# Minibinder design against an AB hydrolase-1 domain-containing protein

A tryptophan on one of the target's helices is the landmark of this site, offering a broad aromatic face beside a glycine and a turn away from an arginine. The target is an AB hydrolase-1 domain-containing protein from Hypocreomycetidae, and the binder is a 77-residue minibinder. All structures and outcomes here are computed predictions, untested by experiment.

Target sequence: MTKSRKSTVNVPHLGGIDAAYLMPEALDNSKPTLILIHGFMMSSEVYDKHYNSTFLKERVNLIGIDLLGHGETRTKNETFTYWDSAIMGLQVMEALGVKRSFVLGTSQGGWVAARMCLLAPDKVRVIR

Starting binder: SSDEDAVVIVIGPGEDNYDDAKLFIKAVKDGDESFAKSFLRRNLEIPIPEEEVLDSDEEKQKAKVRVGGVALEIVVN

Backbone model:
């Protein structure tokens, strides 16, 4: 068994979520941050091409998050919605010290990204 | 107005809301606000009291709307 390359941070929503994420490099406060939200039945590995891009890594911090019910994210609460995943994403930002971020998502991830923007328009903006 | 950065949501044939998304594009073109808001309510799981059409292109199967200060671009493949 190989070790997971994901990190985990505990956040308070739903009585505690162990939120798993992929962050290829340590956060650099001089760079903007881009949060990557995977789609239905996927996980943060779907963005491996982004994590391996020297062009992107030189310009932005990259954080791919495993949504509730996906990948390595764990919670004891068995009932949750895409709103709960959006709140978790905002709490991951807080826990990592990310004050503002761009967000990118597809399919389910796009609906979660939209929710993050609606909840915290001062912290989260979409990317073109 | 159509230059606004938007959350792009691509909906393909394998997704449960695919047929609904095609009807949403038509509803936006036709000015059927009730159906368009219903689609957004079902997918965001909150009431949608107002939506603003920013752009639509039925031939390309896309529409851009604003809800709650957030621009969304729905693209149906």

At the start, binder Ile9, Phe39, Asn43, Leu44 and Ile74 surround that tryptophan, target Trp111. Binder Glu45 and Asp5 form salt bridges with target Arg115 and Arg128, respectively. Each round applies its mutations to the running best, initially the starting binder.

Round 1. p.Glu15Gln + p.Ile46Met + p.Ile74Phe is expected to weaken binding greatly. Beforehand, binder loop residues Glu15 and Ile46 hydrogen-bond to target Ser107 and rest on target Trp83, respectively, while Ile74 on the binder's fourth strand meets target Trp111. The variant cannot be placed reliably. A phenyl ring may crowd the tryptophan, but the mutations are not tested separately.

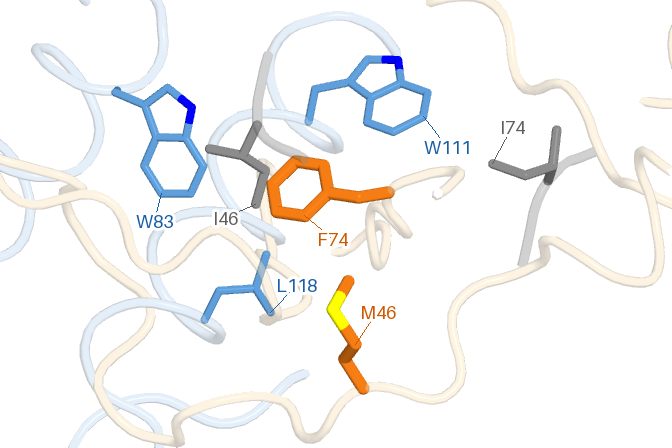
p.Ile74Phe + p.Ile46Met overlaid on the earlier pose, with old side chains gray, new ones orange, and target Trp83, Trp111 and Leu118 blue. In every panel, a dashed line is a polar contact in that particular model; some don't hold up in repeat predictions, and the text doesn't count them.

Round 2. Following p.Val10Gly + p.Gly68Lys, the modelled complex shows severely impaired binding. Binder Val10, on the first strand, only grazes target Ser107, and binder Gly68, in a loop, only grazes target Leu118. Such light contacts do not explain why the variant has no dependable pose. Glycine may loosen the strand, or the loop may need its glycine to turn.

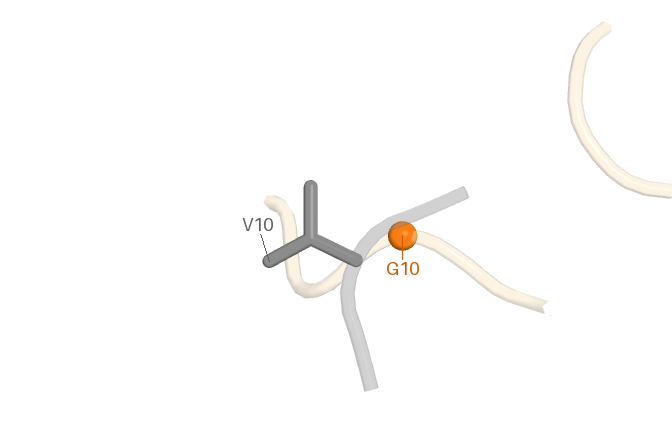
p.Val10Gly overlaid on the earlier pose, with no target residue near enough to draw.

Round 3. Per the model, binding after p.Leu44Met + p.Ile46Met moves upward relative to the running best. On the binder's second helix, residue 44 keeps its backbone hydrogen bonds to target Trp83 and Arg115 and stays against Trp111, but trades packing with target Arg115 and Leu118 for Ala114. Binder Met46 covers target Trp83 as isoleucine did. Elsewhere, binder Glu45 gains a backbone hydrogen bond to target Trp83, and binder Glu15 settles against target Gln108. Flexible, unbranched methionines may fit more easily around the tryptophans. Both are carried forward.

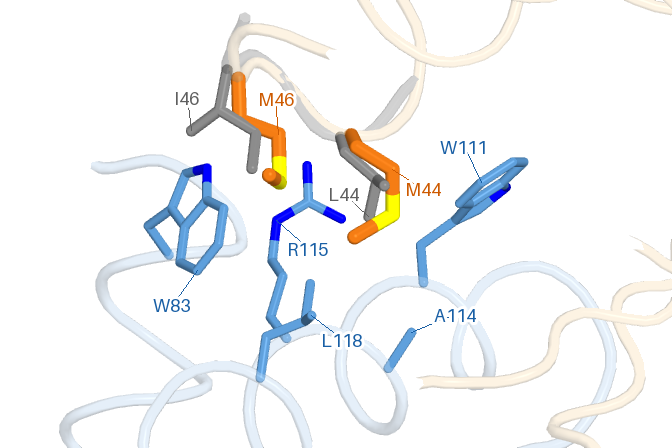
p.Leu44Met + p.Ile46Met with target Trp83, Trp111, Ala114, Arg115 and Leu118.

Round 4. The p.Val10Glu + p.Glu15Met + p.Val67Ile variant is predicted to bind better. Binder Glu15 by now both hydrogen-bonds to and lies against target Gln108, and methionine keeps only the packing. Binder Glu10 brushes target Gln108 as well as Ser107, while residue 67, on the binder's third strand, still just reaches target Leu118. Binder Met44 gains packing against target Arg115. These modest changes single out no cause, and all three mutations join the running best.

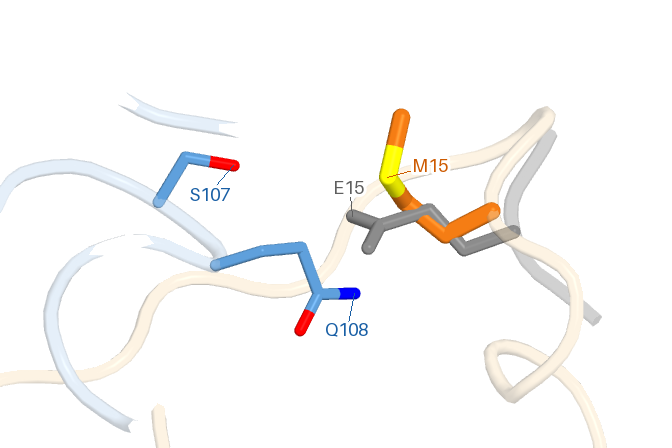
p.Glu15Met with target Ser107 and Gln108.

Round 5. p.Ile9Met + p.Glu10Leu is expected to weaken binding sharply. Binder Ile9 lies over target Gly110 and Trp111, with binder Glu10 at the rim, and the variant finds no reliable placement. A branched isoleucine favors strand structure and may fill the space over the glycine particularly well, though the leucine could equally be responsible.

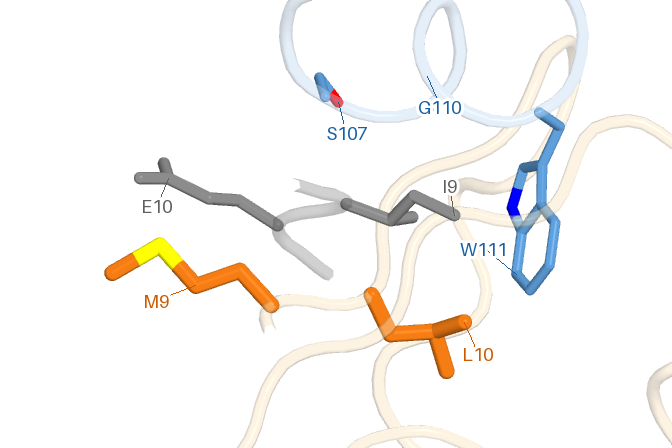
p.Ile9Met + p.Glu10Leu overlaid on the earlier pose, with target Ser107, Gly110 and Trp111.

Round 6. Following p.Phe35Tyr + p.Val75Ser, the computed complex shows greatly impaired binding. Neither binder position, 35 on the second helix or 75 on the fourth strand, steadily touches the target before or after. Yet the pose shifts, and binder Phe39 and Ile74 both leave target Trp111. A small polar serine may undermine the strand that presents Ile74.

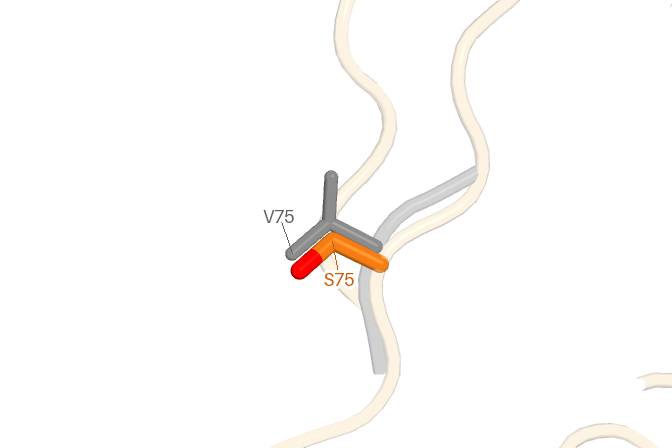
p.Val75Ser, with no target residue near enough to draw.

Round 7. Per the model, binding after p.Phe35Tyr + p.Glu51Leu moves upward, and the pair enters the running best. Binder position 35 and loop position 51 have no lasting target contact with either old or new side chains, but binder Met46 now also reaches target Leu118. The benefit appears indirect and cannot be assigned to either mutation. Since Tyr35 is tolerated here, p.Val75Ser is the likelier cause of the previous round's loss.

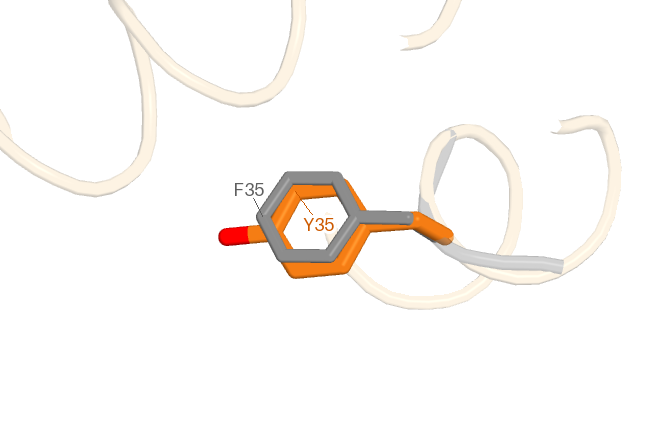
p.Phe35Tyr, with no target residue within drawing range.

Round 8. The p.Ile9Met + p.Met44Ile variant is predicted to bind far worse. Binder Met9 still covers target Gly110 and Trp111. Binder Ile44 keeps the backbone hydrogen bonds but exchanges packing with target Ala114 for Trp83. Further out, binder Met15, Phe39 and Met46 lose target Gln108, Trp111 and Leu118, respectively. Both mutations preserve hydrophobicity, which suggests that side-chain shape at the center governs how the rest of the interface seats.

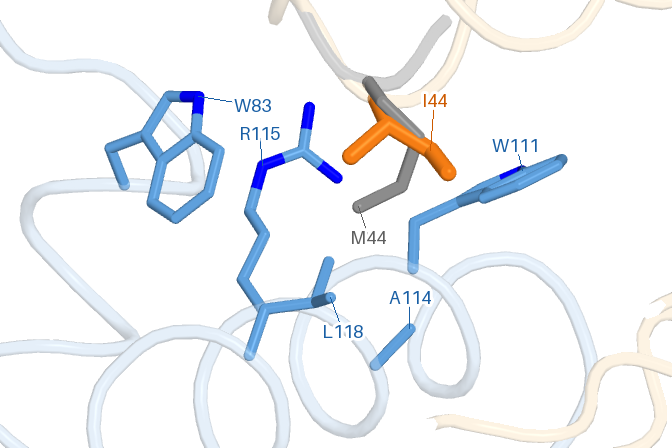
p.Met44Ile with target Trp83, Trp111, Ala114, Arg115 and Leu118.

Round 9. p.Asn17Glu + p.Met44Tyr is expected to weaken binding greatly. In the running best, binder loop residue Asn17 hydrogen-bonds to target Gln108, and binder Met44 fits among target Trp111, Ala114 and Arg115. No trustworthy pose remains afterward. A rigid tyrosine ring may be too large for that space, and the longer glutamate may miss the hydrogen bond.

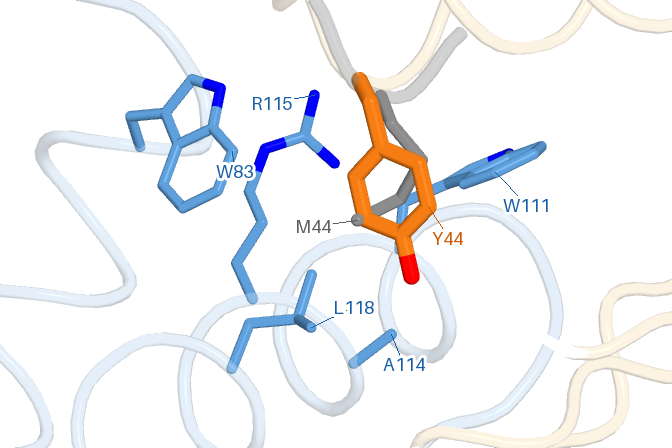
p.Met44Tyr with target Trp83, Trp111, Ala114, Arg115 and Leu118.

Round 10. Following p.Ile9Val + p.Gly68Trp, the modelled complex shows severely impaired binding, and the binder's position becomes uncertain. Valine removes a carbon from the side chain covering target Gly110 and Trp111, while tryptophan adds bulk to the binder loop near target Leu118. Either a packing gap or a strained loop could be the cause.

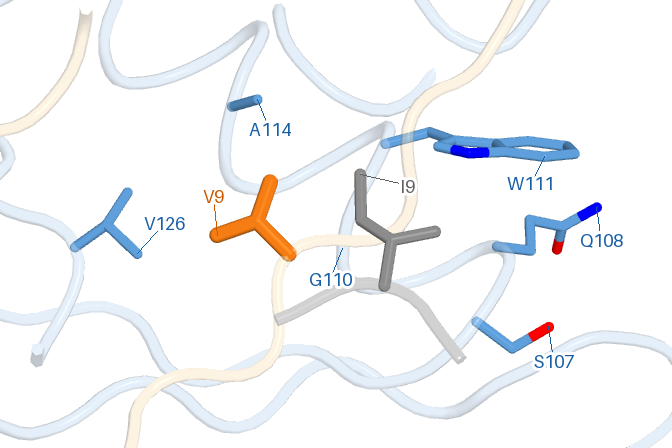
p.Ile9Val with target Ser107, Gln108, Gly110, Trp111, Ala114 and Val126.

Round 11. Per the model, binding after p.Glu10Leu + p.Asn43Leu moves steeply downward. Binder Glu10 at this stage makes a backbone hydrogen bond with target Ser107. Asn43, on the binder's second helix, lies against target Trp111 and has a backbone hydrogen bond with target Arg115. The variant does not dock convincingly, perhaps because the leucines disturb the geometry of these bonds. Leu10 also appears in round 5, but never alone.

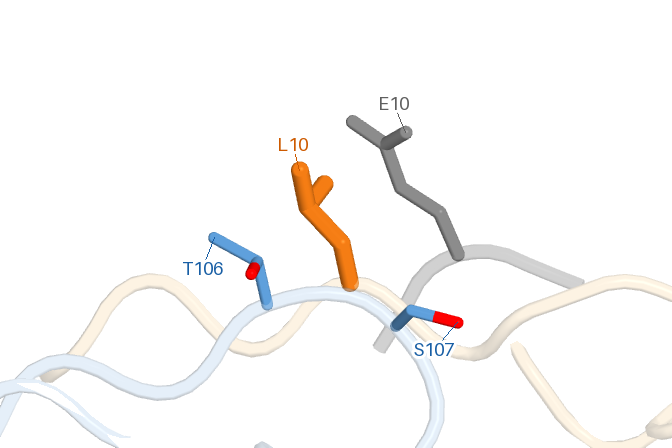
p.Glu10Leu with target Thr106 and Ser107.

Round 12. The p.Leu40Ala + p.Glu45Phe + p.Gly68Met variant is predicted to bind far worse and has no reliable pose. Alanine shortens binder Leu40, a second-helix residue that leans on target Trp111. Phenylalanine removes the charge that pairs binder loop residue Glu45 with target Arg115, and the binder's glycine near target Leu118 is replaced again. Any of these could contribute.

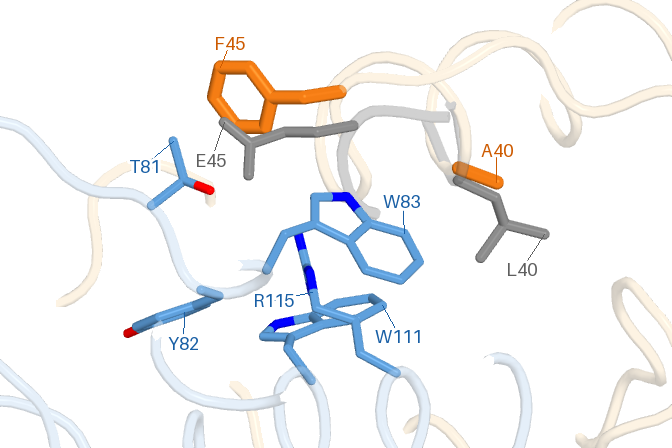
p.Glu45Phe + p.Leu40Ala overlaid on the earlier pose, with target Thr81, Tyr82, Trp83, Trp111 and Arg115.

Round 13. p.Val7Trp + p.Gly68Arg is expected to weaken binding sharply. Val7, on the binder's first strand, nestles among target Gly110, Ala114 and Val126, whereas binder Gly68 makes only glancing contact. The variant cannot be positioned with confidence. A recess that suits valine probably has little room for an indole ring, although the loop mutation clouds that reading.

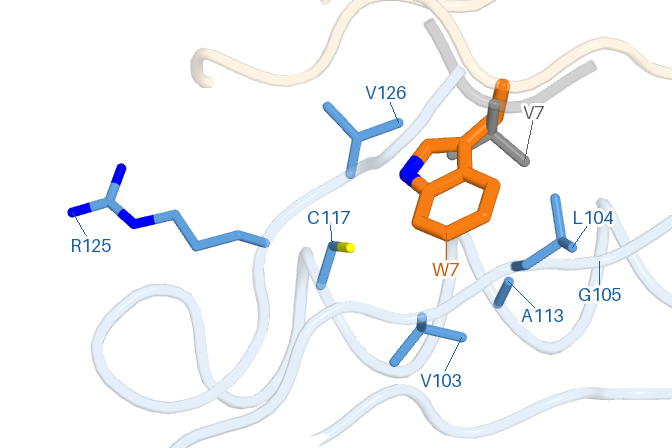
p.Val7Trp with nearby target residues, including Gly105, Ala113, Cys117 and Val126.

Round 14. Following p.Glu45Ile + p.Gly68Ser + p.Val70Ile, the computed complex shows greatly impaired binding and no settled arrangement. Binder Glu45 supplies a salt bridge to target Arg115, which isoleucine cannot form, and a backbone hydrogen bond to target Trp83. Val70, on the binder's fourth strand, sits against target Cys117 and Leu118. Lost charge is a plausible cause, as is added bulk at binder position 68 or 70.

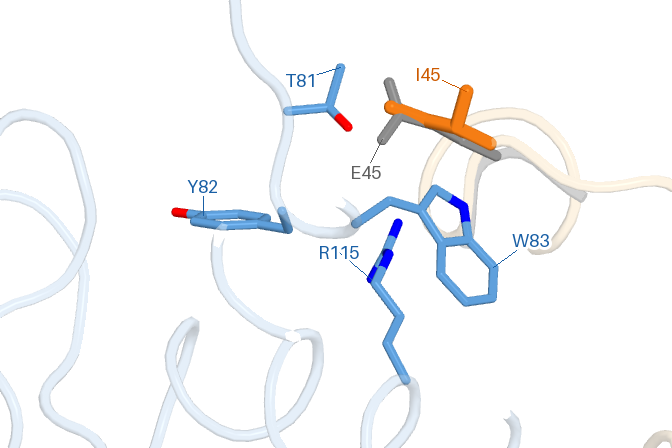
p.Glu45Ile with target Thr81, Tyr82, Trp83 and Arg115.

Round 15. Per the model, binding after p.Glu45Tyr + p.Ile74Phe falls far below that of the running best. Aromatic rings replace the acidic partner of target Arg115 and an aliphatic neighbor of target Trp111, leaving the pose unresolved. This echoes earlier losses involving both binder positions, without separating their effects.

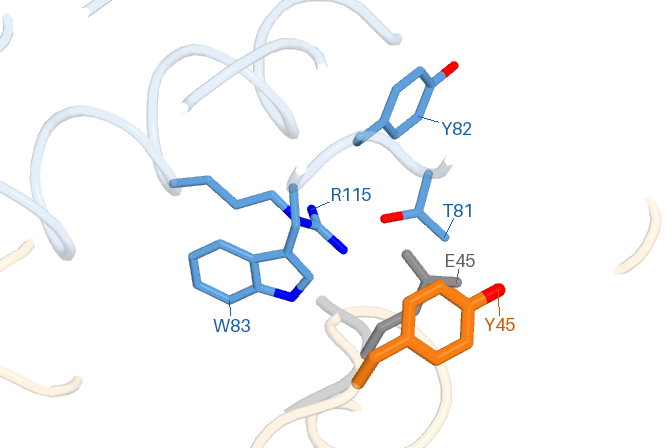
p.Glu45Tyr with target Thr81, Tyr82, Trp83 and Arg115.

Round 16. The p.Val8Ile + p.Ser34Glu variant is predicted to bind about the same, and the running best stays. Residue 8, on the binder's first strand, skims target Gly105, Ser107 and Gly110 as either valine or isoleucine. Residue 34, on the binder's second helix, has no steady contact in either form. Both mutations seem peripheral enough to be tolerated.

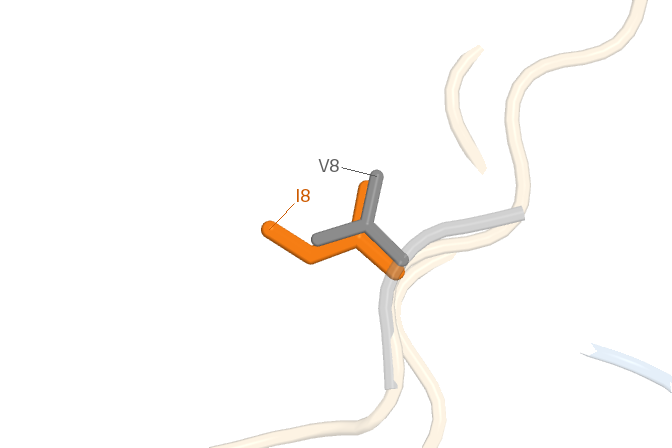
p.Val8Ile, with no target residue near enough to draw.

Round 17. p.Asp5Glu + p.Val7Lys + p.Ile11Gly is expected to weaken binding greatly. Beforehand, binder loop residue Asp5 rests against target Ile127 and Arg128, binder Val7 fills its recess, and binder Ile11 lightly touches target Gln108 and Trp111. The variant lacks a credible pose. Burying lysine's charge in a nonpolar recess is probably costly, and glycine may also destabilize the first strand.

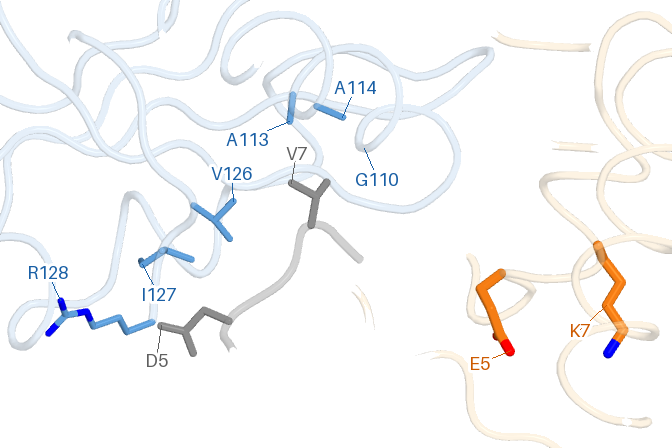
p.Val7Lys + p.Asp5Glu overlaid on the earlier pose, with target Gly110, Ala113, Ala114, Val126, Ile127 and Arg128.

Round 18. Following p.Met15Ile + p.Asn17Asp, the modelled complex shows impaired binding. Binder Ile15 only grazes target Gln108, where methionine lay against it, and binder Asp17 loses the hydrogen bond to that glutamine along with any steady contact. Isoleucine's shorter reach and aspartate's lack of a side-chain hydrogen-bond donor may together loosen this loop's hold.

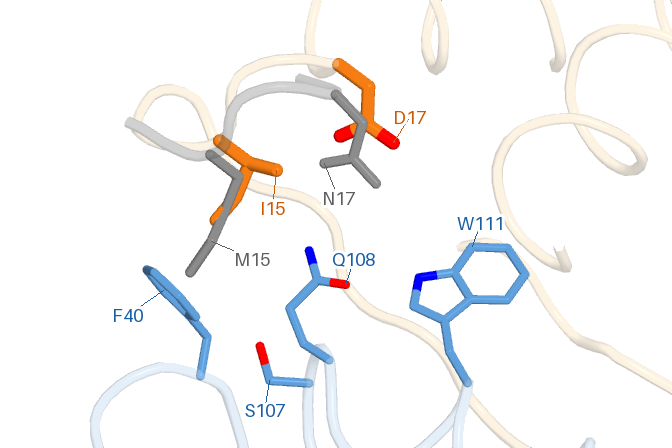
p.Met15Ile + p.Asn17Asp with target Phe40, Ser107, Gln108 and Trp111.

The overall best is the design from round 7, with a confidently modelled interface and far better predicted binding than the start. It carries p.Val10Glu + p.Glu15Met + p.Phe35Tyr + p.Leu44Met + p.Ile46Met + p.Glu51Leu + p.Val67Ile.

Final binder: SSDEDAVVIEIGPGMDNYDDAKLFIKAVKDGDESYAKSFLRRNMEMPIPELEVLDSDEEKQKAKVRIGGVALEIVVN

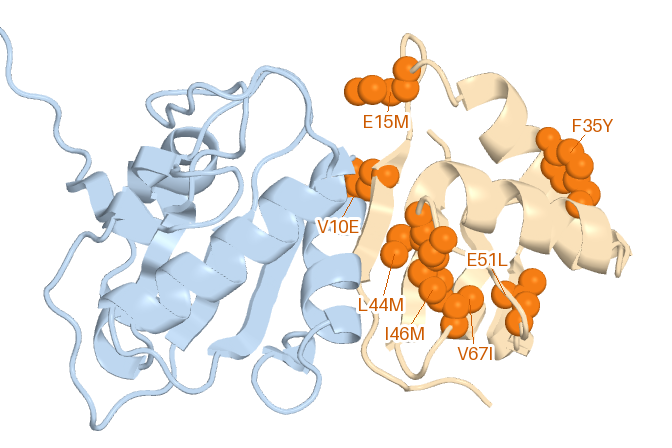
The whole final complex, with the target pale blue, the binder pale orange, and side chains that differ from the start as orange spheres.

The predictions favor a close-fitting, mostly hydrophobic collar around target Trp111, built from binder Ile9, Phe39, Leu40, Asn43, Met44 and Ile74. Flexible methionines suit binder positions 44 and 46, which together span target Trp83, Ala114, Arg115 and Leu118. Compact valines suit binder position 7, against target Gly110, Ala114 and Val126, and position 70, against target Cys117 and Leu118. The favored polar anchors are an acid at binder position 45 for target Arg115, and backbone hydrogen bonds linking binder residues 43 to 45 with target Trp83 and Arg115, and binder Glu10 with target Ser107. Target Gln108 is best served by a long side chain at binder position 15 and an amide at 17.

Because the mutations always come in groups, cautions about single positions are inferences. On the binder, the predictions disfavor aromatic rings at 7, 44, 45 and 74, charge at 7, loss of the acid at 45, reshaping Ile9 and replacing Gly68. They also disfavor glycine or serine in place of branched strand residues, even where those residues scarcely meet the target.